Substitutions in a minibinder against a Massilia SnoaL-like protein

The target is a SnoaL-like domain-containing protein from Massilia.

Target sequence: MVYTHCLIDNKIRRTRIVVTTSTASKQIEVEVLDAFEALVEASKALDADRYFAYFDKEKFTGLSADGKAWQSIKNLEDVIGPGFAAVDKIVSLEFYNVKVTVINQATAILVNEFKQTILLKDKSLVKQAGGGTQVWSRCEDAWKLVSISASDASERGDVVF

Starting binder sequence: SNSAGDPKKVSPEEVARAMEEPEGRRELIAKIRRILADVTDLSQVDREILQDLLPFLEEMDAQ

Predicted structure:
């Protein structure tokens, strides 16, 4: 009697090579952009719980803008939580040069640049600029962010002293 | 200090007042417009800060 779940799953081992068509690739691109835009809206709302809902908390790794590895979601939480708490208002947040590259039906890479001006709770104004690479993975019915590599291109002004 | 009267710069006190009071907001809007129009040695990052802040304040003022 041989009816283990391994034998039941035998056809899974013949994984079909998935050829992503231009139409299917376009749909994935739209879905990832929609998830990215929702992540941006959570950032604009300074809502850390909503922000982290778009992450795969078990798989997340990353690279901070100053070259430190984030070994888990905890490292990112330690930055984002205090960061959101220090902000009074987001004066401006723009993402640009955004490009999604579809790897397959479950994986896409998003690159971006951004600029923002934020009002801190101490009433200082800060201009920030940078960019990043994001890896998005589809888990069941949702796209989740599994990795961020960040960069910083910020310059300091002196018009607000 | 209330010595935040430099016509070429924006103080945290001016920003705080603009966030709290319509008159302070309108005064800061007018100051930013003068800086953007008149200051010839404004750095690119400083110009961007003011260009971001101006429509933000104008939207607040319109509400």
């Amino acid at each position: 009697m041989v009816y283990t779940h391994c034998l039941i799953d035998n056809k899974i081992r013949r994984t079909r090579i998935v050829v992503t068509t231009s139409t299917a690739s376009k749909q994935i691109e739209v879905e990832v952009l929609d998830a990215f835009e929702a992540l941006v809206e959570a950032s604009k709302a300074l809502d850390a719980d909503r922000y982290f809902a778009y992450f795969d908390k078990e798989k997340f790794t990353g690279l901070s803008a100053d070259g430190k590895a984030w070994q888990s979601i905890k490292n990112l939480e330690d930055v984002i939580g205090p960061g959101f708490a220090a902000v009074d208002k987001i004066v401006s947040l723009e993402f640009y040069n955004v490009k999604v590259t579809v790897i397959n039906q479950a994986t896409a890479i998003l690159v971006n640049e951004f600029k923002q001006t934020i009002l801190l709770k101490d009433k200082s104004l800060v201009k920030q600029a940078g960019g990043g690479t994001q890896v998005w993975s589809r888990c069941e019915d949702a796209w989740k962010l599994v990795s961020i590599s960040a960069s910083d291109a910020s310059e300091r002004g002196d018009v607000v002293f | 200090s209330n010595s935040a009267g430099d016509p070429k710069k924006v103080s945290p006190e001016e920003v705080a007042r603009a966030m709290e009071e319509p008159e302070g907001r309108r005064e800061l809007i007018a100051k930013i417009r003068r800086i953007l129009a008149d200051v010839t040695d404004l750095s690119q990052v400083d110009r961007e800060i003011l260009q971001d802040l101006l429509p933000f304040l104008e939207e607040m003022d319109a509400q």

All the structures and binding outcomes described here come from computation, and none has been measured.

1. The first design is A4->G/F56->D. Binder A4 lies in a loop with no steady target contact, while F56, in helix 3, rests against target K89 and V91. The pair is predicted to impair binding, so the starting design remains the running best. No reliable bound structure emerges. Aspartate probably replaces an aromatic ring poorly against valine and the hydrocarbon stem of lysine, though the glycine may also contribute.

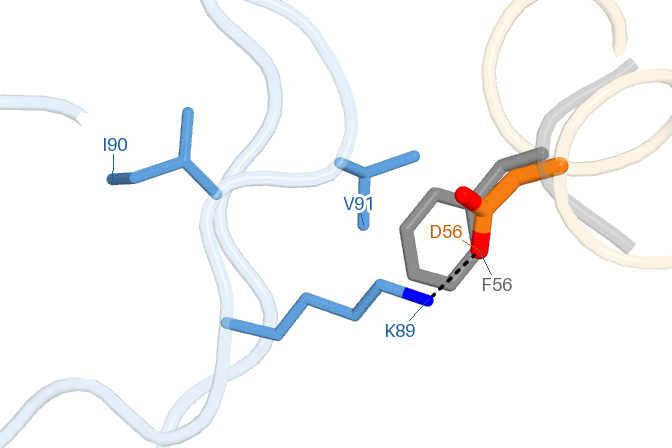
Binder F56->D beside target K89, I90 and V91, with the old side chain in gray, the new one in orange and target residues in blue. Each close-up shows one of several predicted models, with close polar atoms joined by dashes; a bond that most other predictions lack is treated as absent in the text.

2. D46->A/D52->E changes two aspartates in helix 3. Binder D46 lies along target G157 to V159 and hydrogen-bonds to the backbone of D158 and V159. Binder D52 touches target S92, hydrogen-bonds to T117 and forms a salt bridge with K127. The design underperforms badly in silico, and its placement on the target is uncertain. Alanine cannot make side-chain hydrogen bonds, and glutamate may be too long for the site of D52; either could explain the loss.

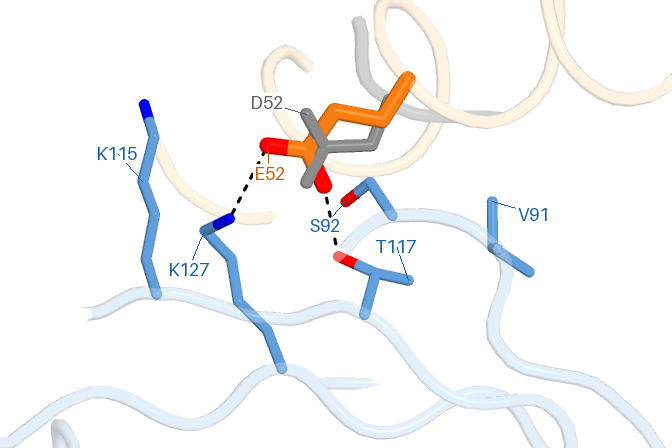
Binder D52->E with target S92, K115, T117 and K127.

3. In L50->R/F56->G, both substitutions fall in helix 3, where L50 meets target V159 and F56 covers target K89 and V91. This is expected to be a much weaker binder. There is no dependable model of the complex, but charge beside a valine and the removal of a ring both plausibly cost nonpolar packing.

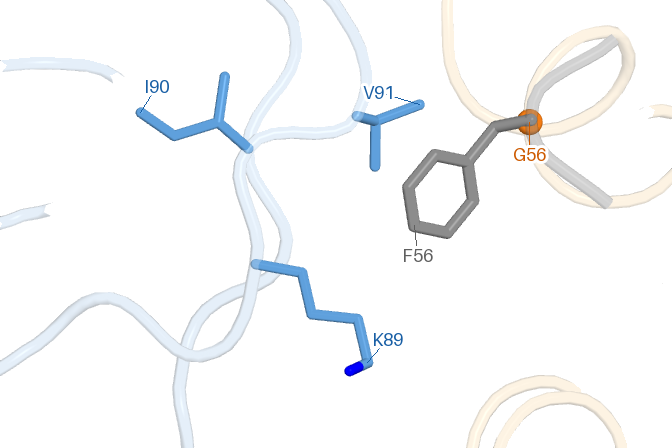
Binder F56->G, laid onto the earlier design's pose, near target K89, I90 and V91.

4. L50->K/D52->F replaces the leucine against target V159 and the aspartate that engages target S92, T117 and K127. The pair is expected to hurt greatly. The new contacts cannot be assigned with confidence. A likely cause is mismatched chemistry, with a charge at a nonpolar site and a nonpolar ring among hydroxyls and a lysine.

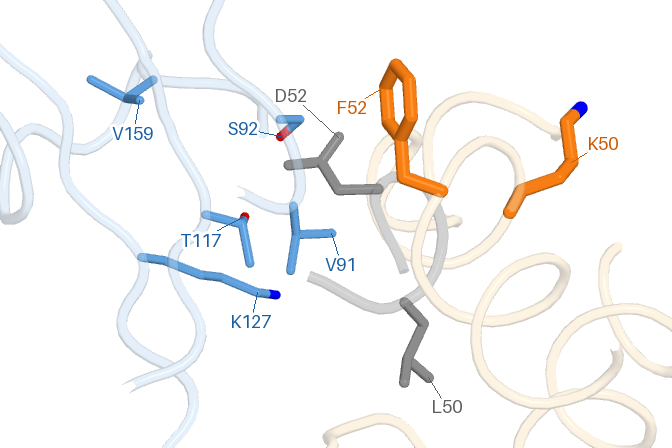
Binder L50->K/D52->F with target S92, T117, K127 and V159.

5. Next is S11->Q/L53->Q. Binder S11, in helix 1, sits against target F161, and L53, in helix 3, only grazes target V91 and L125. The substitutions are predicted to impair binding severely, leaving the starting design as the running best. No clear binding arrangement is found. Glutamine may be too bulky at position 11, too polar at 53, or both.

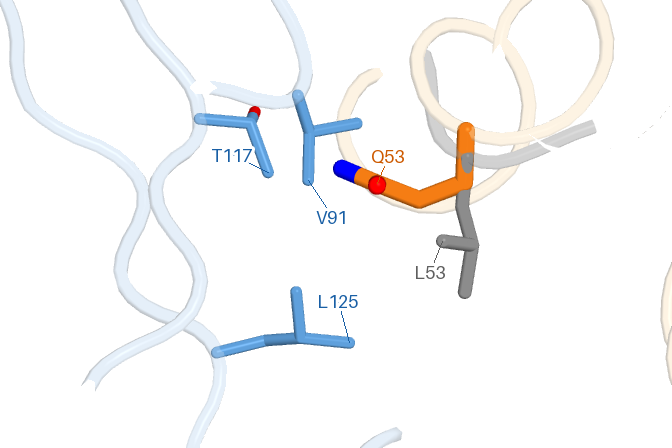
Binder L53->Q, superimposed on the earlier design's pose, with target V91, T117 and L125.

6. P12->K/D46->N alters the helix 1 proline that touches target F161 and the helix 3 aspartate that binds the target backbone close to the negative charge of D158. The design outperforms the start in silico and becomes the running best. K12 reaches target K123 and S124, touches F161 and shares a backbone hydrogen bond with it. N46 keeps the bonds to the target backbone and adds one to D158. Binder I49 and L53 gain packing on target V159 and L125 respectively, while binder L42 leaves V159. The neutral amide plausibly relieves charge repulsion, although this design cannot separate the two substitutions.

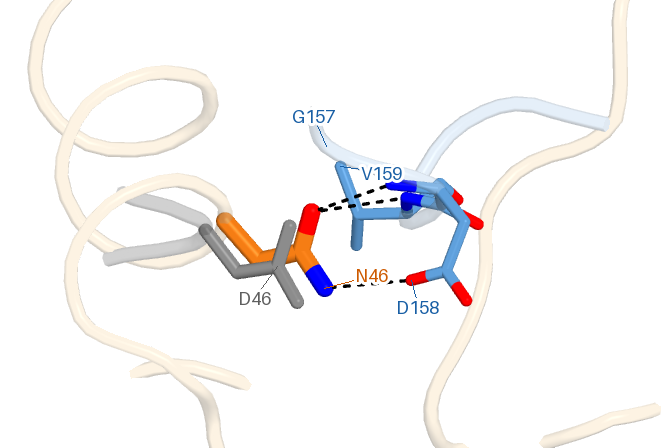
Binder D46->N alongside target G157, D158 and V159.

7. V10->L/K12->P acts on helix 1. V10 pairs its backbone with those of target V159 and F161 and leans on V160, while K12 contacts target K123, S124 and F161. Predicted binding is essentially unchanged, and the running best stands. L10 retains the backbone pairing without the V160 contact, and P12 only brushes K123 and F161. This hints that N46 supplies much of the gain in design 6, unless L10 offsets the loss of lysine.

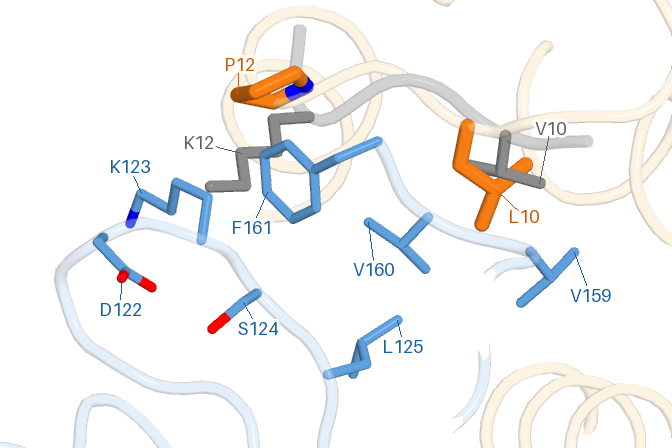
Binder V10->L/K12->P with target D122 to L125 and V159 to F161.

8. V10->I/E48->I changes the valine beside target V160 and a helix 3 glutamate that forms a salt bridge with target K115 and touches K127. The result is expected to be a weaker binder and is not kept. I10 preserves the valine's contacts. I48 still touches K127 but cannot form the salt bridge, and binder K12 loses its packing on target S124 and F161. The missing negative charge is a plausible cause.

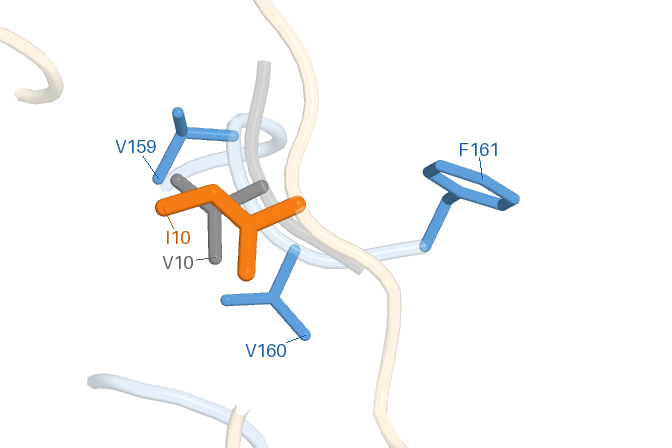
Binder V10->I next to target V159, V160 and F161.

9. K12->Q/M60->N replaces the lysine against target K123, S124 and F161, along with a helix 3 methionine that just reaches target K89. It underperforms the running best in silico. Q12 hydrogen-bonds to the backbone of target D122 and keeps K123, but leaves S124 and F161; N60 has no lasting contact. The loss may reflect reduced packing or asparagine's poor fit to a helix.

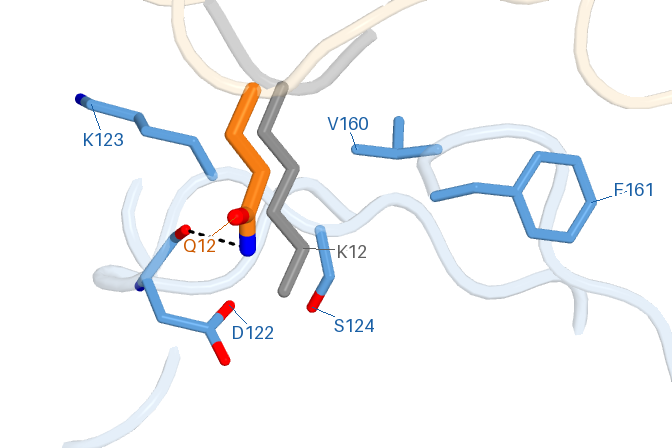
Binder K12->Q with target D122, K123, S124 and F161.

10. S11->A is a single substitution in helix 1, at the serine lying against target F161. It is predicted to improve binding and joins the running best. A11 keeps that contact, and binder E14, V15 and L28 now also meet the F161 ring, although binder S3 leaves it and K9 releases target D158 and V159. Removing the hydroxyl probably lets the ring settle into a more nonpolar pocket, and alanine may also steady the helix.

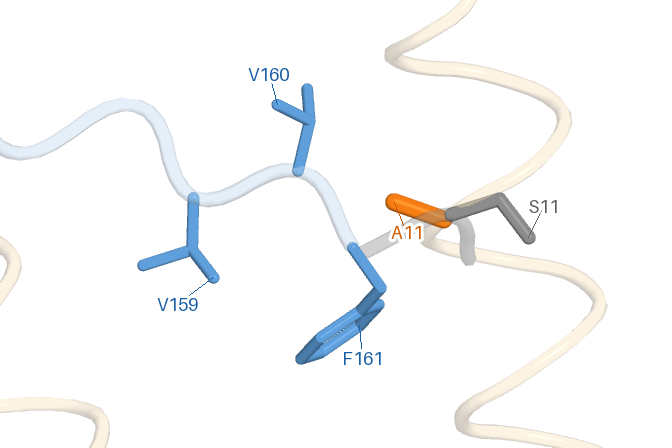
Binder S11->A beside target V159, V160 and F161.

11. A11->I/K31->F changes the alanine against target F161 and a helix 2 lysine that skims the same ring. The design underperforms by a wide margin in silico. I11 still touches F161, but binder E14, V15 and L28 no longer do, and F31 finds no steady target partner. The branched isoleucine likely crowds the ring out of its pocket, consistent with the glutamine in design 5, though neither is tested alone.

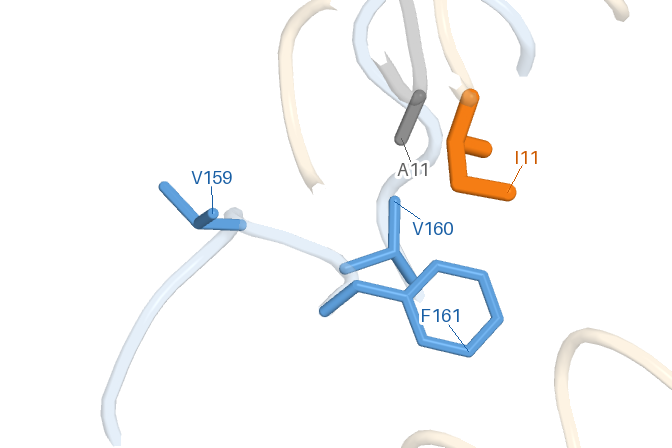
Binder A11->I with target V159, V160 and F161.

12. K8->N/N46->D involves two neighbours of target D158. K8, in helix 1, forms a salt bridge with it, while N46 binds its backbone and touches target V159. The pair is expected to hurt, so design 10 remains the running best. N8 only grazes V159, and D46 binds the backbone but puts like charge near D158. Binder K9 picks up a salt bridge to D158, while E14 and V15 lose target F161. A poorer charge match is the likely explanation.

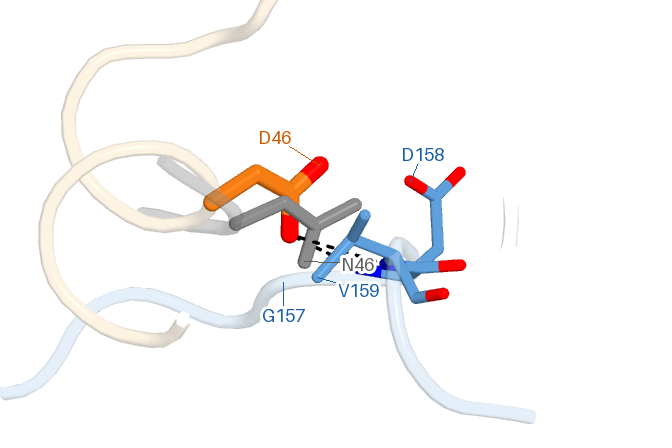
Binder N46->D near target G157, D158 and V159.

13. V15->I/L53->F enlarges two nonpolar residues. V15, in helix 1, touches target L119 and F161, and L53 by now contacts target V91, L125 and F161. This is expected to be a stronger binder, and both substitutions carry forward. I15 adds target K123 and L125 to the valine's contacts, while F53 rests on V91 and L125. Binder K12 and D52 gain hydrogen bonds to target S124 and S92 respectively, though binder E48 loses its salt bridge. Together, the larger side chains probably fill the space around L125 better.

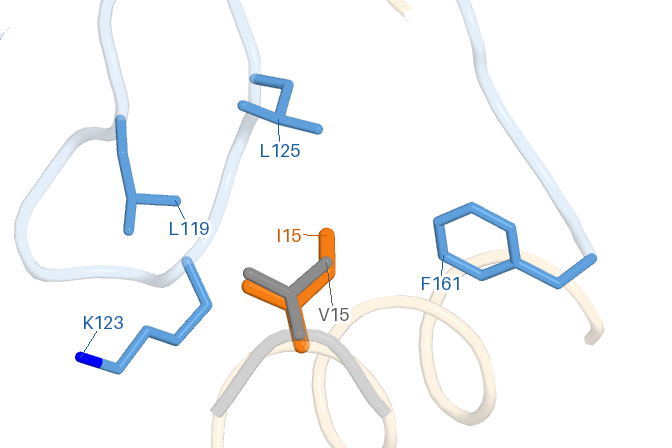
Binder V15->I among target L119, K123, L125 and F161.

14. N46->D/F53->L restores two starting residues, replacing the asparagine at target D158 and V159 and the phenylalanine on target V91 and L125. The change is predicted to impair binding and is dropped. D46 still binds the D158 backbone, but L53 reaches only V91, and binder K12 loses its salt bridge to target D122 and its hydrogen bond to S124. Both the returning negative charge and thinner packing could contribute.

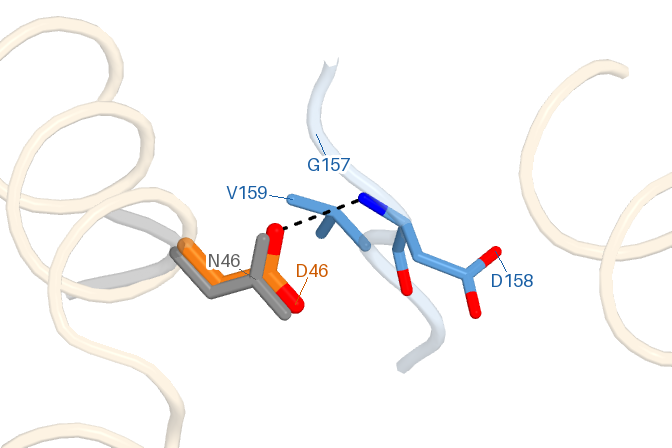
Binder N46->D with the target loop residues G157, D158 and V159.

15. E48->Q neutralizes a helix 3 glutamate that, in the running best, makes only glancing contact with target K127. The design underperforms in silico. Q48 touches K127 just as lightly, so the local contacts do not explain the result. Farther away, binder P7 loses target V160 and binder K8 loses target D158. Longer-range attraction between the glutamate and the target's lysines may matter, which would also fit design 8.

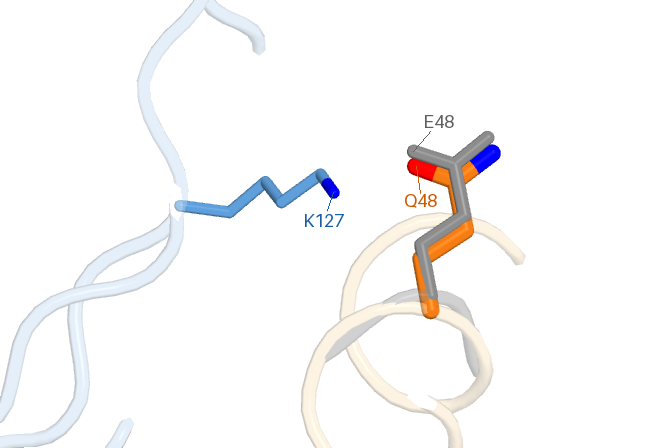
Binder E48->Q beside target K127.

16. K12->A/N46->S shortens two side chains. K12 forms a salt bridge with target D122, lies along K123 and hydrogen-bonds to S124; N46 binds the backbone of target D158 and touches V159. The design is expected to be a weaker binder than the running best. A12 makes only faint contacts, while S46 keeps the hydrogen bond but loses V159. Binder K8 also loses its salt bridge. Since proline is tolerated at position 12 in design 7, the shorter reach at 46 may be the greater cost.

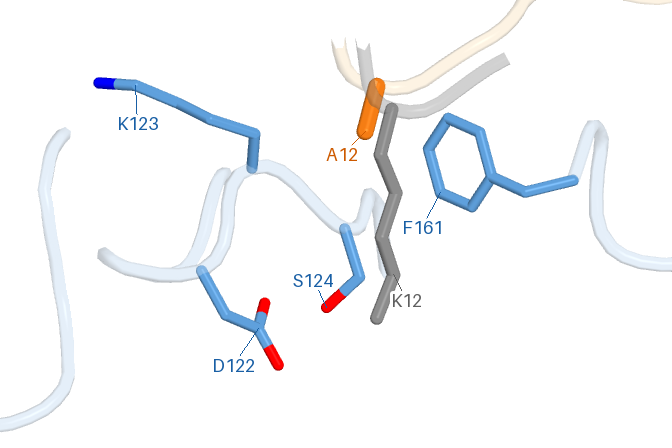
Binder K12->A with target D122, K123, S124 and F161.

17. A16->Y/M19->Q alters helix 1, where A16 sits against target K123 and M19 against target K89 and L119. The pair is expected to hurt and is not carried forward. Y16 scarcely reaches K123, and Q19 trades the methionine's packing for hydrogen bonds to target D88 and K123. These bonds must compete with water and may not repay the lost nonpolar contact; tyrosine may also be too large for its site.

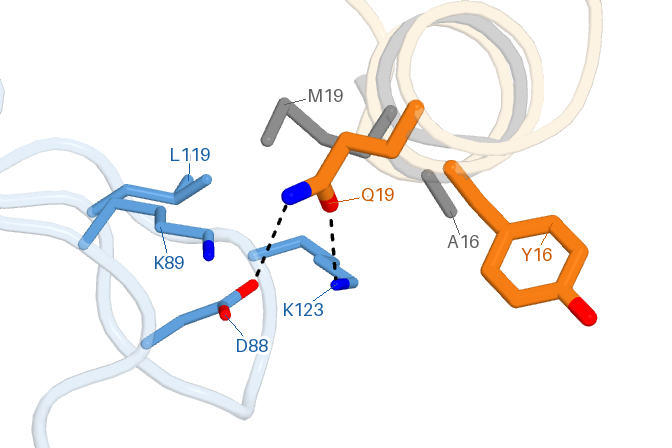
Binder A16->Y/M19->Q with target D88, K89, L119 and K123.

The best design overall is design 13, which carries S11->A/P12->K/V15->I/D46->N/L53->F. It is predicted to bind far better than the start, and its interface is modelled with confidence.

Final binder sequence: SNSAGDPKKVAKEEIARAMEEPEGRRELIAKIRRILADVTDLSQVNREILQDFLPFLEEMDAQ

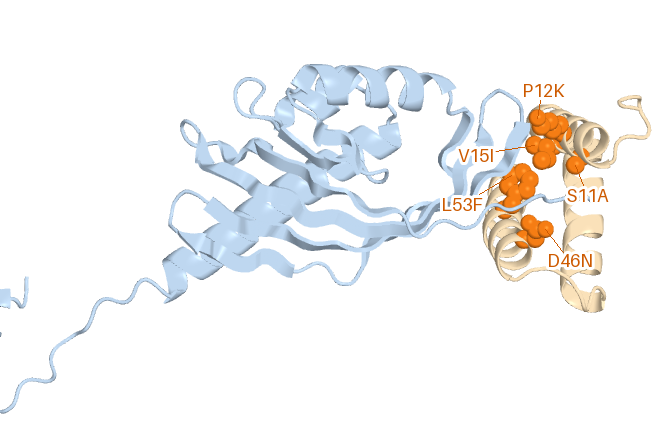
The whole final complex, with the target in pale blue, the binder in pale orange and the side chains that differ from the start as orange spheres.

The predictions favor a binder that holds the target's terminal loop, E155 to F161, while covering the neighbouring strands. Target F161 is best served by a largely nonpolar pocket, formed here by binder A11, E14, I15, L28, I32 and I35. A small side chain at position 11 has the most direct support, since alanine there helps on its own. Over target K89, V91, L119 and L125, the models favor sizeable hydrophobic residues at binder positions 15, 19, 53 and 56, with I15 and F53 supported as a pair. Binder I49 and L50 give similar cover to target V159.

Among the polar positions, the favored pattern is a neutral asparagine at 46 for the backbone of target D158, an aspartate at 52 for target S92, T117 and K127, and a glutamate at 48 despite its slight contact. Binder lysines 8 and 12 complement target D158 and D122, though neither is shown to be essential. The predictions argue against bulk at 11, negative charge at 46, neutralizing 48, and charged, polar or very small replacements for the large hydrophobic contacts. Most of these warnings come from paired substitutions, so the overall pattern is firmer than the share of any one position.